# A minibinder against a Moraxella endonuclease domain

The surface covered by this binder combines exposed β-strands with a largely hydrophobic patch beside a helix, bordered by charged side chains. It belongs to a putative restriction endonuclease domain-containing protein from Moraxella. The structures and binding effects described here were inferred by computation, not observed in experiments.

Target sequence: MNCDVDNKMTTQEFLAMLQNSDKDKRTELINGQMVQIAPMKPRQAKLIVNCANLITTHLYNQKSSCFCFTKMICKIDEHNCPQPDILVVCNDSVHGELLAHPTVVGEIFSSNRSNDMKKLARYKKCPSIFEILMIEQNKMQITLHKKTKWGNGRMRLIMQASVFI

Starting binder, 75 residues: MIKLEKFERAFKKAYDSLEDKNSILSDIAFEIARELYEVYGGKSAKLQIFREDDDDDPGWDILRITITDDDDDDD

The two are predicted to dock like this:
């Protein structure tokens, strides 16, 4: 047993809790803390289905070995098992039915900005994740994060455009 | 529609400035944006591209789309 200095729940402990509970399929582990997932709203549900359909169609057309899942717990490290709205995994080894090493994650958020930022930070530190889709319902804002080959330590505005639709 | 064509051109221009090889979301980014626009609606879109780096992490290109209902310049 590894003693956590900051009282973080481990992935192993979290999974054991879920096994004993059976009722908490709407809970995720973020930075060692159990977080309850808010009930899904109709717009959110429609968007998840539409995005998953687009991703799945693309993967099929590319003859990819990757699969798109929705609302599945995925292990990203020993203190983080998120349940993202959209999840792409490119290995098919699912022994014990736990997904790991996601390539793409997508989240549709409505209210908890602090938790949103914590999840985004965790996703960006996960070596297997190369793309992150974030949708903030309250702002009607969509953000696509794509990992690059380089880091140089600063955020810069590269381009801005406005269109009237 | 003419309005959707203008959105597509602006989005494509922004998208082309990304390093987008072998990426799932970037390859279908326009289709994703269209679905989001149809779900949320709106009269205008603001497209932004950032490059974000962290000393401890690889760099990230960020494409941000903000959809509004009015013509005013609200950020």
């Amino acid at each position: 047993m590894n003693c956590d200095v900051d009282n973080k729940m481990t992935t192993q402990e979290f999974l054991a809790m879920l096994q004993n509970s059976d009722k908490d399929k709407r809970t995720e582990l973020i930075n060692g803390q159990m977080v309850q997932i808010a009930p899904m709203k109709p717009r959110q549900a429609k968007l998840i289905v539409n995005c998953a359909n687009l991703i799945t169609t693309h993967l099929y057309n590319q003859k990819s070995s990757c699969f798109c899942f929705t609302k599945m717990i995925c292990k990203i490290d020993e203190h983080n098992c998120p349940q993202p709205d959209i999840l792409v995994v490119c290995n098919d080894s699912v022994h014990g039915e736990l997904l790991a090493h996601p390539t793409v994650v997508g989240e549709i958020f409505s209210s908890n900005r602090s938790n949103d930022m914590k999840k985004l930070a965790r996703y960006k530190k996960c070596p297997s994740i190369f793309e992150i889709l974030m949708i903030e319902q309250n702002k009607m804002q969509i953000t696509l994060h794509k990992k690059t080959k380089w880091g140089n330590g600063r955020m810069r505005l590269i381009m801005q455009a406005s269109v009237f639709i | 529609m003419i309005k959707l064509e203008k959105f597509e051109r602006a989005f494509k221009k922004a998208y082309d400035s990304l390093e987008d090889k072998n990426s799932i979301l970037s390859d279908i980014a326009f289709e994703i944006a269209r679905e989001l626009y149809e779900v949320y609606g709106g009269k205008s879109a603001k497209l932004q591209i950032f490059r974000e780096d962290d000393d401890d992490d690889p760099g990230w290109d960020i494409l941000r789309i903000t959809i509004t209902d009015d013509d005013d310049d609200d950020d």

In the starting model, the binder's first strand paired with the target's C-terminal strand, and its second strand ran alongside target Met140 to Lys146. Its second helix lay against target Leu54, Ile55 and His58. Each round changed the baseline, the best design up to that point, and was judged against it.

## Round 1: positions 44 and 64

Given asparagine in place of Ser44 and tyrosine in place of Arg64, predicted binding to the target dropped. Asn44, on the binder's first strand, kept the contact with target Phe164. On the second strand, Arg64 had rested against target Gln141, whereas the tyrosine leaned on Thr143. A flexible, charged side chain may have suited this polar stretch better than a ring, although neither change was tested alone.

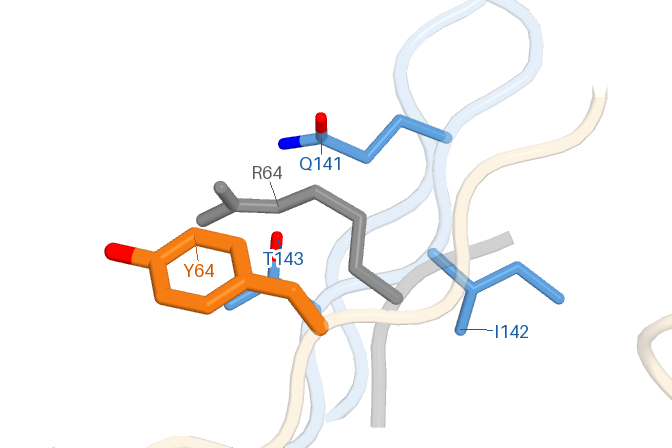
Tyrosine in place of binder Arg64 near target Gln141 and Thr143, with the old side chain gray, the new one orange and target residues blue. These views use one predicted model apiece and draw its polar contacts as dashes; some don't hold up in repeat predictions, and the text doesn't count them.

## Round 2: positions 61 and 63

Computationally, the binder carrying glutamate in place of Asp61 and isoleucine in place of Leu63 bound comparably to the baseline. Both second-strand residues kept their backbone hydrogen bonds, to target Lys146 and Leu144 respectively. The longer glutamate also lay against Lys146, while isoleucine gave up the packing against Leu144. The baseline was retained.

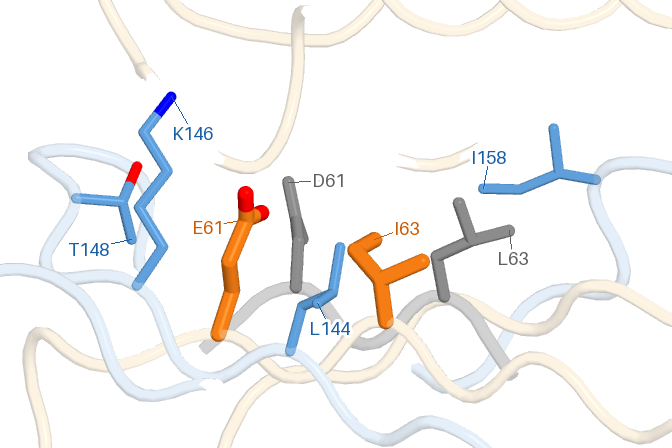
Glutamate in place of Asp61 and isoleucine in place of Leu63 near target Leu144, Lys146 and Thr148, with the old binder overlaid on the new pose.

## Round 3: positions 20 and 63

For glutamate in place of Asp20 and phenylalanine in place of Leu63, predicted binding was steady. The acidic loop residue still touched target Lys146. Phe63 preserved the backbone bond to target Leu144 without packing against it, again suggesting that this side-chain contact was dispensable. Neither change was kept.

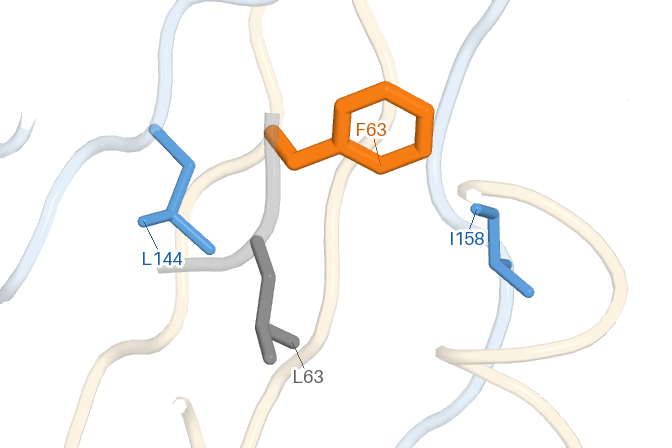
Phenylalanine in place of Leu63, with target Leu144 and Ile158.

## Round 4: positions 59 and 60

With aspartate in place of Gly59 and phenylalanine in place of Trp60, the modelled affinity fell. Gly59, in the loop entering the second strand, had hydrogen-bonded to both the backbone and side chain of target Thr148; aspartate kept only the backbone pairing. Phe60 lost the tryptophan's contact with target Phe130 but stayed among Lys124, Ile132 and His145 to Lys147. Either loss could have mattered.

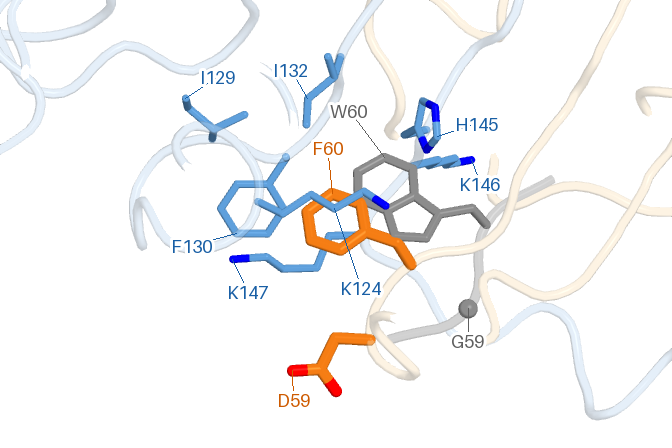
Aspartate in place of Gly59 and phenylalanine in place of Trp60, with target residues including Lys124, Phe130 and His145.

## Round 5: positions 23 and 60

Given glycine in place of Ser23 and phenylalanine in place of Trp60, predicted binding rose, and this design became the baseline. Ser23 had lain against target Glu131 and Lys146. Glycine only grazed them, but the backbone of neighboring binder Asn22 gained a hydrogen bond to Lys146, perhaps through added loop flexibility.

Phe60 no longer reached target Phe130 or Ile132, yet still met Lys124, His145, Lys146 and Lys147. Its presence in both rounds cast suspicion on Asp59 in round 4, without showing which change helped here.

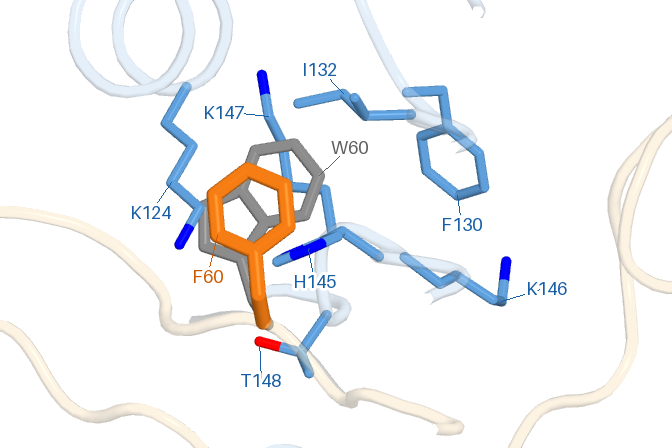
Phenylalanine in place of Trp60, with target residues including Lys124, His145, Lys146 and Lys147.

## Round 6: positions 29 and 36

Computationally, the binder carrying serine in place of Ala29 and phenylalanine in place of Leu36 bound about as well as the baseline. Both positions lay in the second helix, where residue 29 remained at the fringe of target Leu144. Leu36 had touched target Ile142, and the larger ring also reached Leu47, Met140 and Gln141. The broader contact brought no net predicted benefit, and the baseline stood.

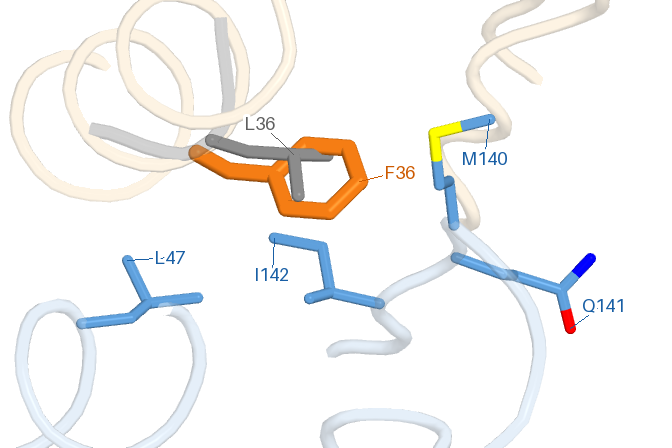
Phenylalanine in place of Leu36, with target Leu47, Met140, Gln141 and Ile142.

## Round 7: positions 63 and 67

For isoleucine in place of Leu63 and methionine in place of Ile67, predicted binding was much lower. Both kept their backbone bonds, Ile63 now touched target Leu144, and Met67 still lay against target Met140. Elsewhere, binder Ile65 lost contact with target Ile142. Since Ile63 had been tolerated in round 2, methionine was the likelier cause, possibly because it lacks the β-branching that favors a strand.

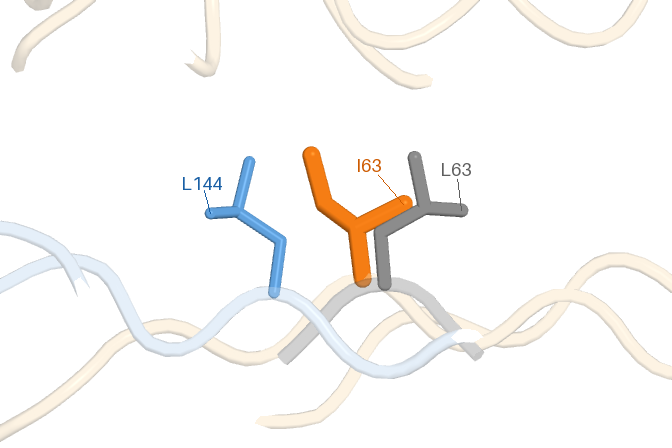
Isoleucine in place of Leu63, beside target Leu144.

## Round 8: positions 52 and 63

With aspartate in place of Glu52 and glutamine in place of Leu63, the computed affinity fell sharply. The shorter first-strand acid switched its salt bridge from target Lys124 to Arg156, which binder Asp53 released. Gln63 kept its backbone bond but set a polar amide against the hydrophobic target Leu144. That mismatch, the rearranged charges, or both may have been responsible.

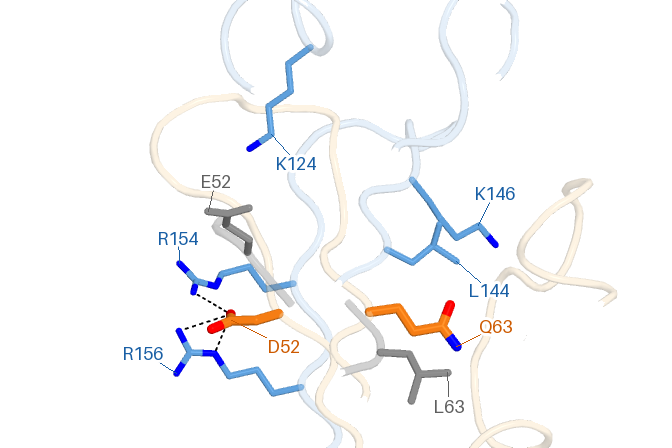
Aspartate in place of Glu52 and glutamine in place of Leu63, with target residues including Lys124, Leu144 and Arg156.

## Round 9: positions 45 and 75

Given arginine in place of Ala45 and alanine in place of Asp75, predicted binding dropped. Ala45 had paired through its backbone with target Val163. Arginine lost that bond and merely brushed Ile165, and the binder shifted on the target. Terminal residue 75 had no stable contact in either form, so disrupted first-strand pairing was the more plausible explanation.

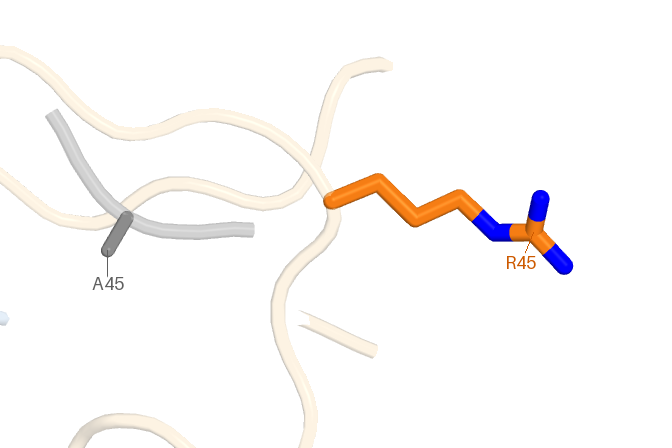
Arginine in place of Ala45, with the old binder overlaid on the new pose and no target residue near enough to draw.

## Round 10: positions 63 and 64

Computationally, the binder carrying lysine in place of Leu63 and methionine in place of Arg64 bound far less favorably than the baseline. The backbone bond to target Leu144 and the contact with Gln141 vanished as the binder moved, leaving both new residues loosely near target Gln160. Binder Ala45 also lost its pairing with target Val163. A charge facing Leu144 could have unsettled the strands, though Met64 may have contributed.

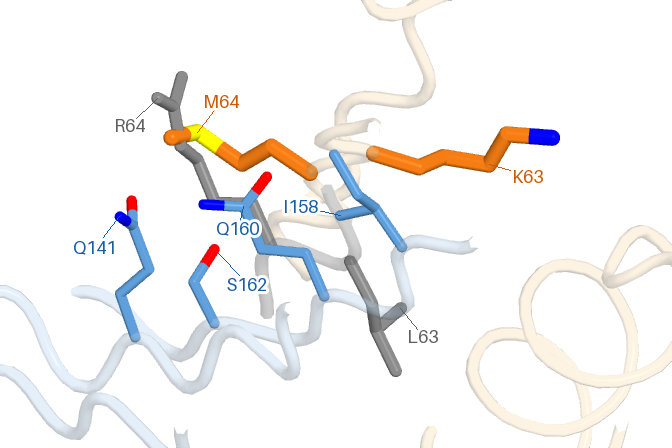
Lysine in place of Leu63 and methionine in place of Arg64, with target residues including Gln141 and Gln160 and the old binder overlaid on the new pose.

## Round 11: positions 53 and 61

For proline in place of Asp53 and threonine in place of Asp61, predicted binding was higher, and both changes passed into the baseline. At the end of the first strand, proline replaced a salt bridge to target Arg156 with packing against it. Thr61 preserved the backbone bond to target Lys146 and the contact with Thr148. Binder Met1 also settled against target Ser162 to Phe164. Proline's rigidity and threonine's preference for strands may have steadied the binder, but their contributions were not separated.

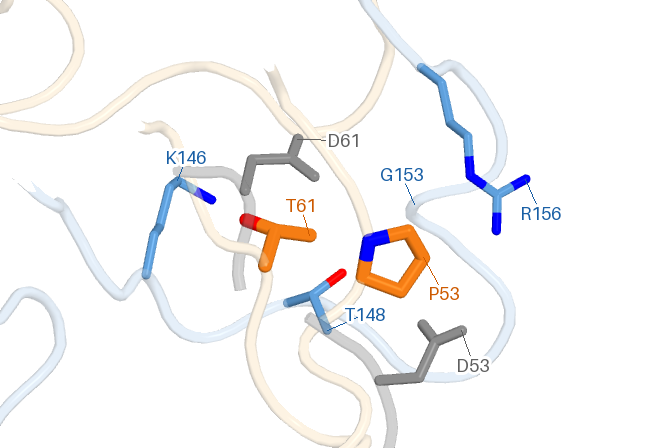
Proline in place of Asp53 and threonine in place of Asp61, with target Lys146, Thr148, Gly153 and Arg156.

## Round 12: positions 6 and 28

With glutamate in place of Lys6 and leucine in place of Ile28, the modelled affinity fell steeply. Residue 6, in the first helix, made no lasting target contact before or after. Leu28, in the second helix, met target Leu54, Ile55 and His58, as isoleucine had. Binder Phe11 and Leu18 lost touch with target Leu157, but the contacts at the changed positions did not explain the decline.

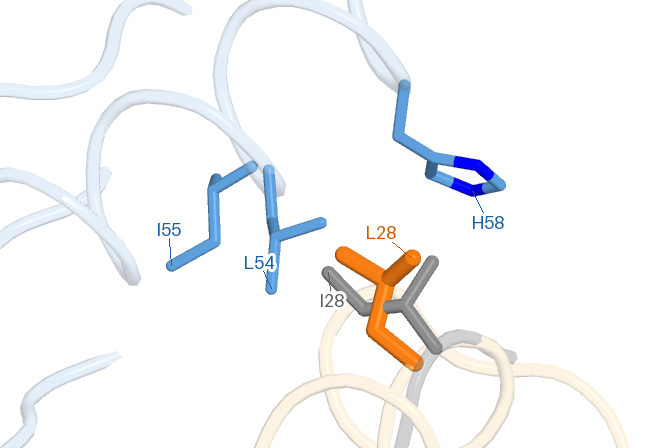
Leucine in place of Ile28, with target Leu54, Ile55 and His58.

## Round 13: positions 18 and 46

Given alanine in place of Leu18 and glutamate in place of Lys46, predicted binding dropped markedly. From its loop, Leu18 had covered target Met155 and Leu157, which alanine did not reach. Residue 46, on the first strand, stayed peripheral, near target Ser162. Lost hydrophobic cover was the simplest reading, although the charge reversal could not be excluded.

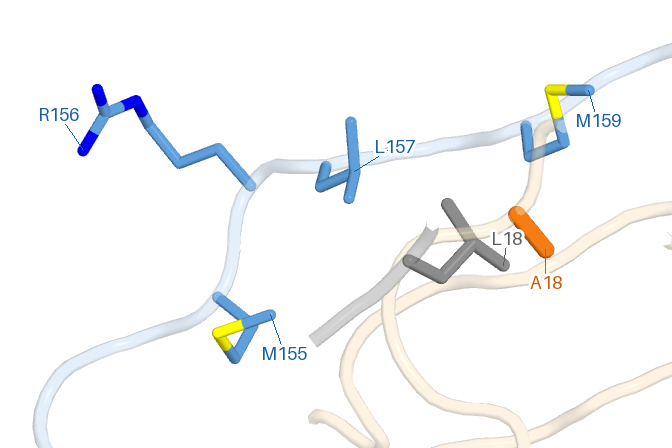
Alanine in place of Leu18, with target Met155, Arg156, Leu157 and Met159.

## Round 14: positions 28 and 59

Computationally, the binder carrying leucine in place of Ile28 and aspartate in place of Gly59 bound less favorably than the baseline. This time Leu28 lost target Leu54 while retaining Ile55 and His58. Asp59 kept its backbone pairing with target Thr148. Each change had appeared in an earlier unfavorable pair, suggesting that isoleucine's shape and glycine's backbone freedom mattered, without isolating either.

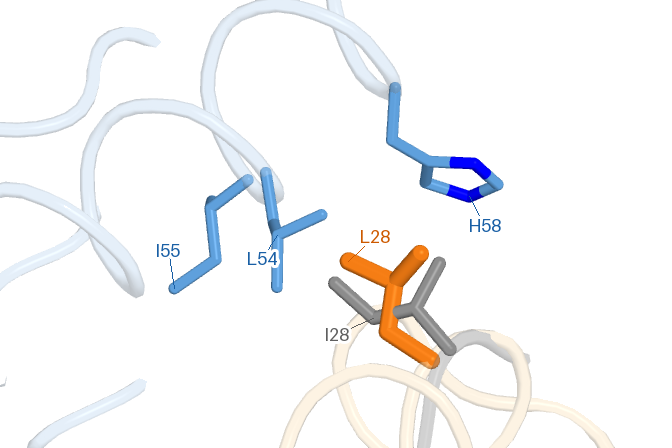
Leucine in place of Ile28, beside target Leu54, Ile55 and His58.

## Round 15: positions 40 and 45

For asparagine in place of Tyr40 and lysine in place of Ala45, predicted binding was far lower. Tyr40, late in the second helix, had hydrogen-bonded to target Gln137 and rested against it and Met140. The smaller asparagine kept Met140 but bonded to target Arg43 instead. Lys45 paired with target Ile165 rather than Val163, suggesting that the strand had slipped out of register.

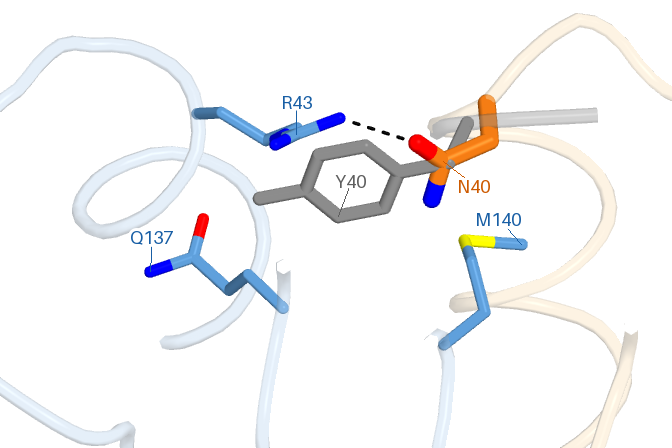
Asparagine in place of Tyr40, with target Arg43, Gln137 and Met140.

## Round 16: positions 45 and 50

With lysine in place of Ala45 and aspartate in place of Phe50, the computed affinity fell. Here Lys45 kept the backbone bond to target Val163, so lysine did not necessarily break that pairing. Further along the first strand, aspartate scarcely touched target Ile158, which Phe50 had covered. Trading an aromatic ring for a charge beside this hydrophobic residue plausibly contributed.

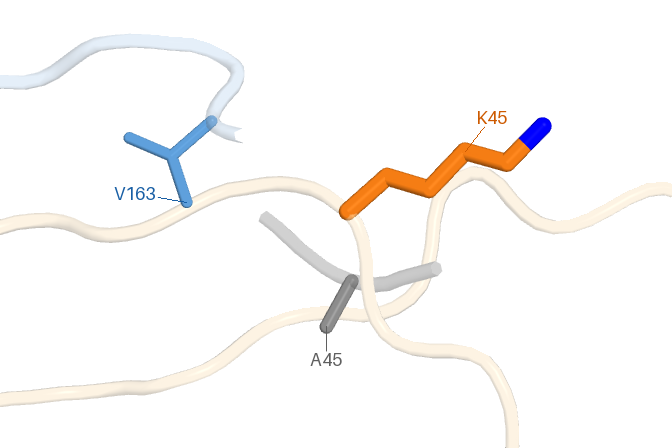
Lysine in place of Ala45, beside target Val163.

## The resulting design

The best design was that of round 11, carrying Gly23, Pro53, Phe60 and Thr61. It was predicted to bind far better than the starting binder, with a confidently modelled interface.

Final sequence: MIKLEKFERAFKKAYDSLEDKNGILSDIAFEIARELYEVYGGKSAKLQIFREPDDDDPGFTILRITITDDDDDDD

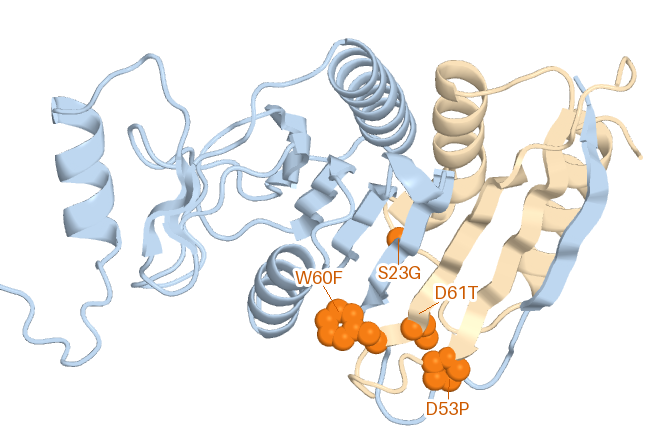
The final complex, with the target pale blue, the binder pale orange and the side chains that differ from the start as orange spheres.

## What the predictions favored

The predictions favored backbone pairing along two target strands, Leu157 to Val163 and Met140 to Lys146. Because changes came in pairs, the side-chain preferences remained inferences. On the binder's strands, they pointed to a small residue at 45, an aromatic at 50 against target Ile158, a hydrophobe at 63 beside target Leu144, arginine at 64 and isoleucine at 67. Phenylalanine sufficed at 60, among the target's lysines and His145.

Beyond the strands, the models favored binder Leu18 over target Met155 and Leu157, Ile28 against the target helix, Tyr40 reaching target Gln137, and glycine at 59. The predicted gains came from Gly23 with Phe60, and from Pro53 with Thr61.

The changes to avoid, by these predictions, were long basic residues at 45, polar or charged residues at 50 and 63, and smaller side chains at 18 and 40. Even conservative replacements at 28 and 67 accompanied large predicted losses, while extra bulk at 36 brought no evident gain.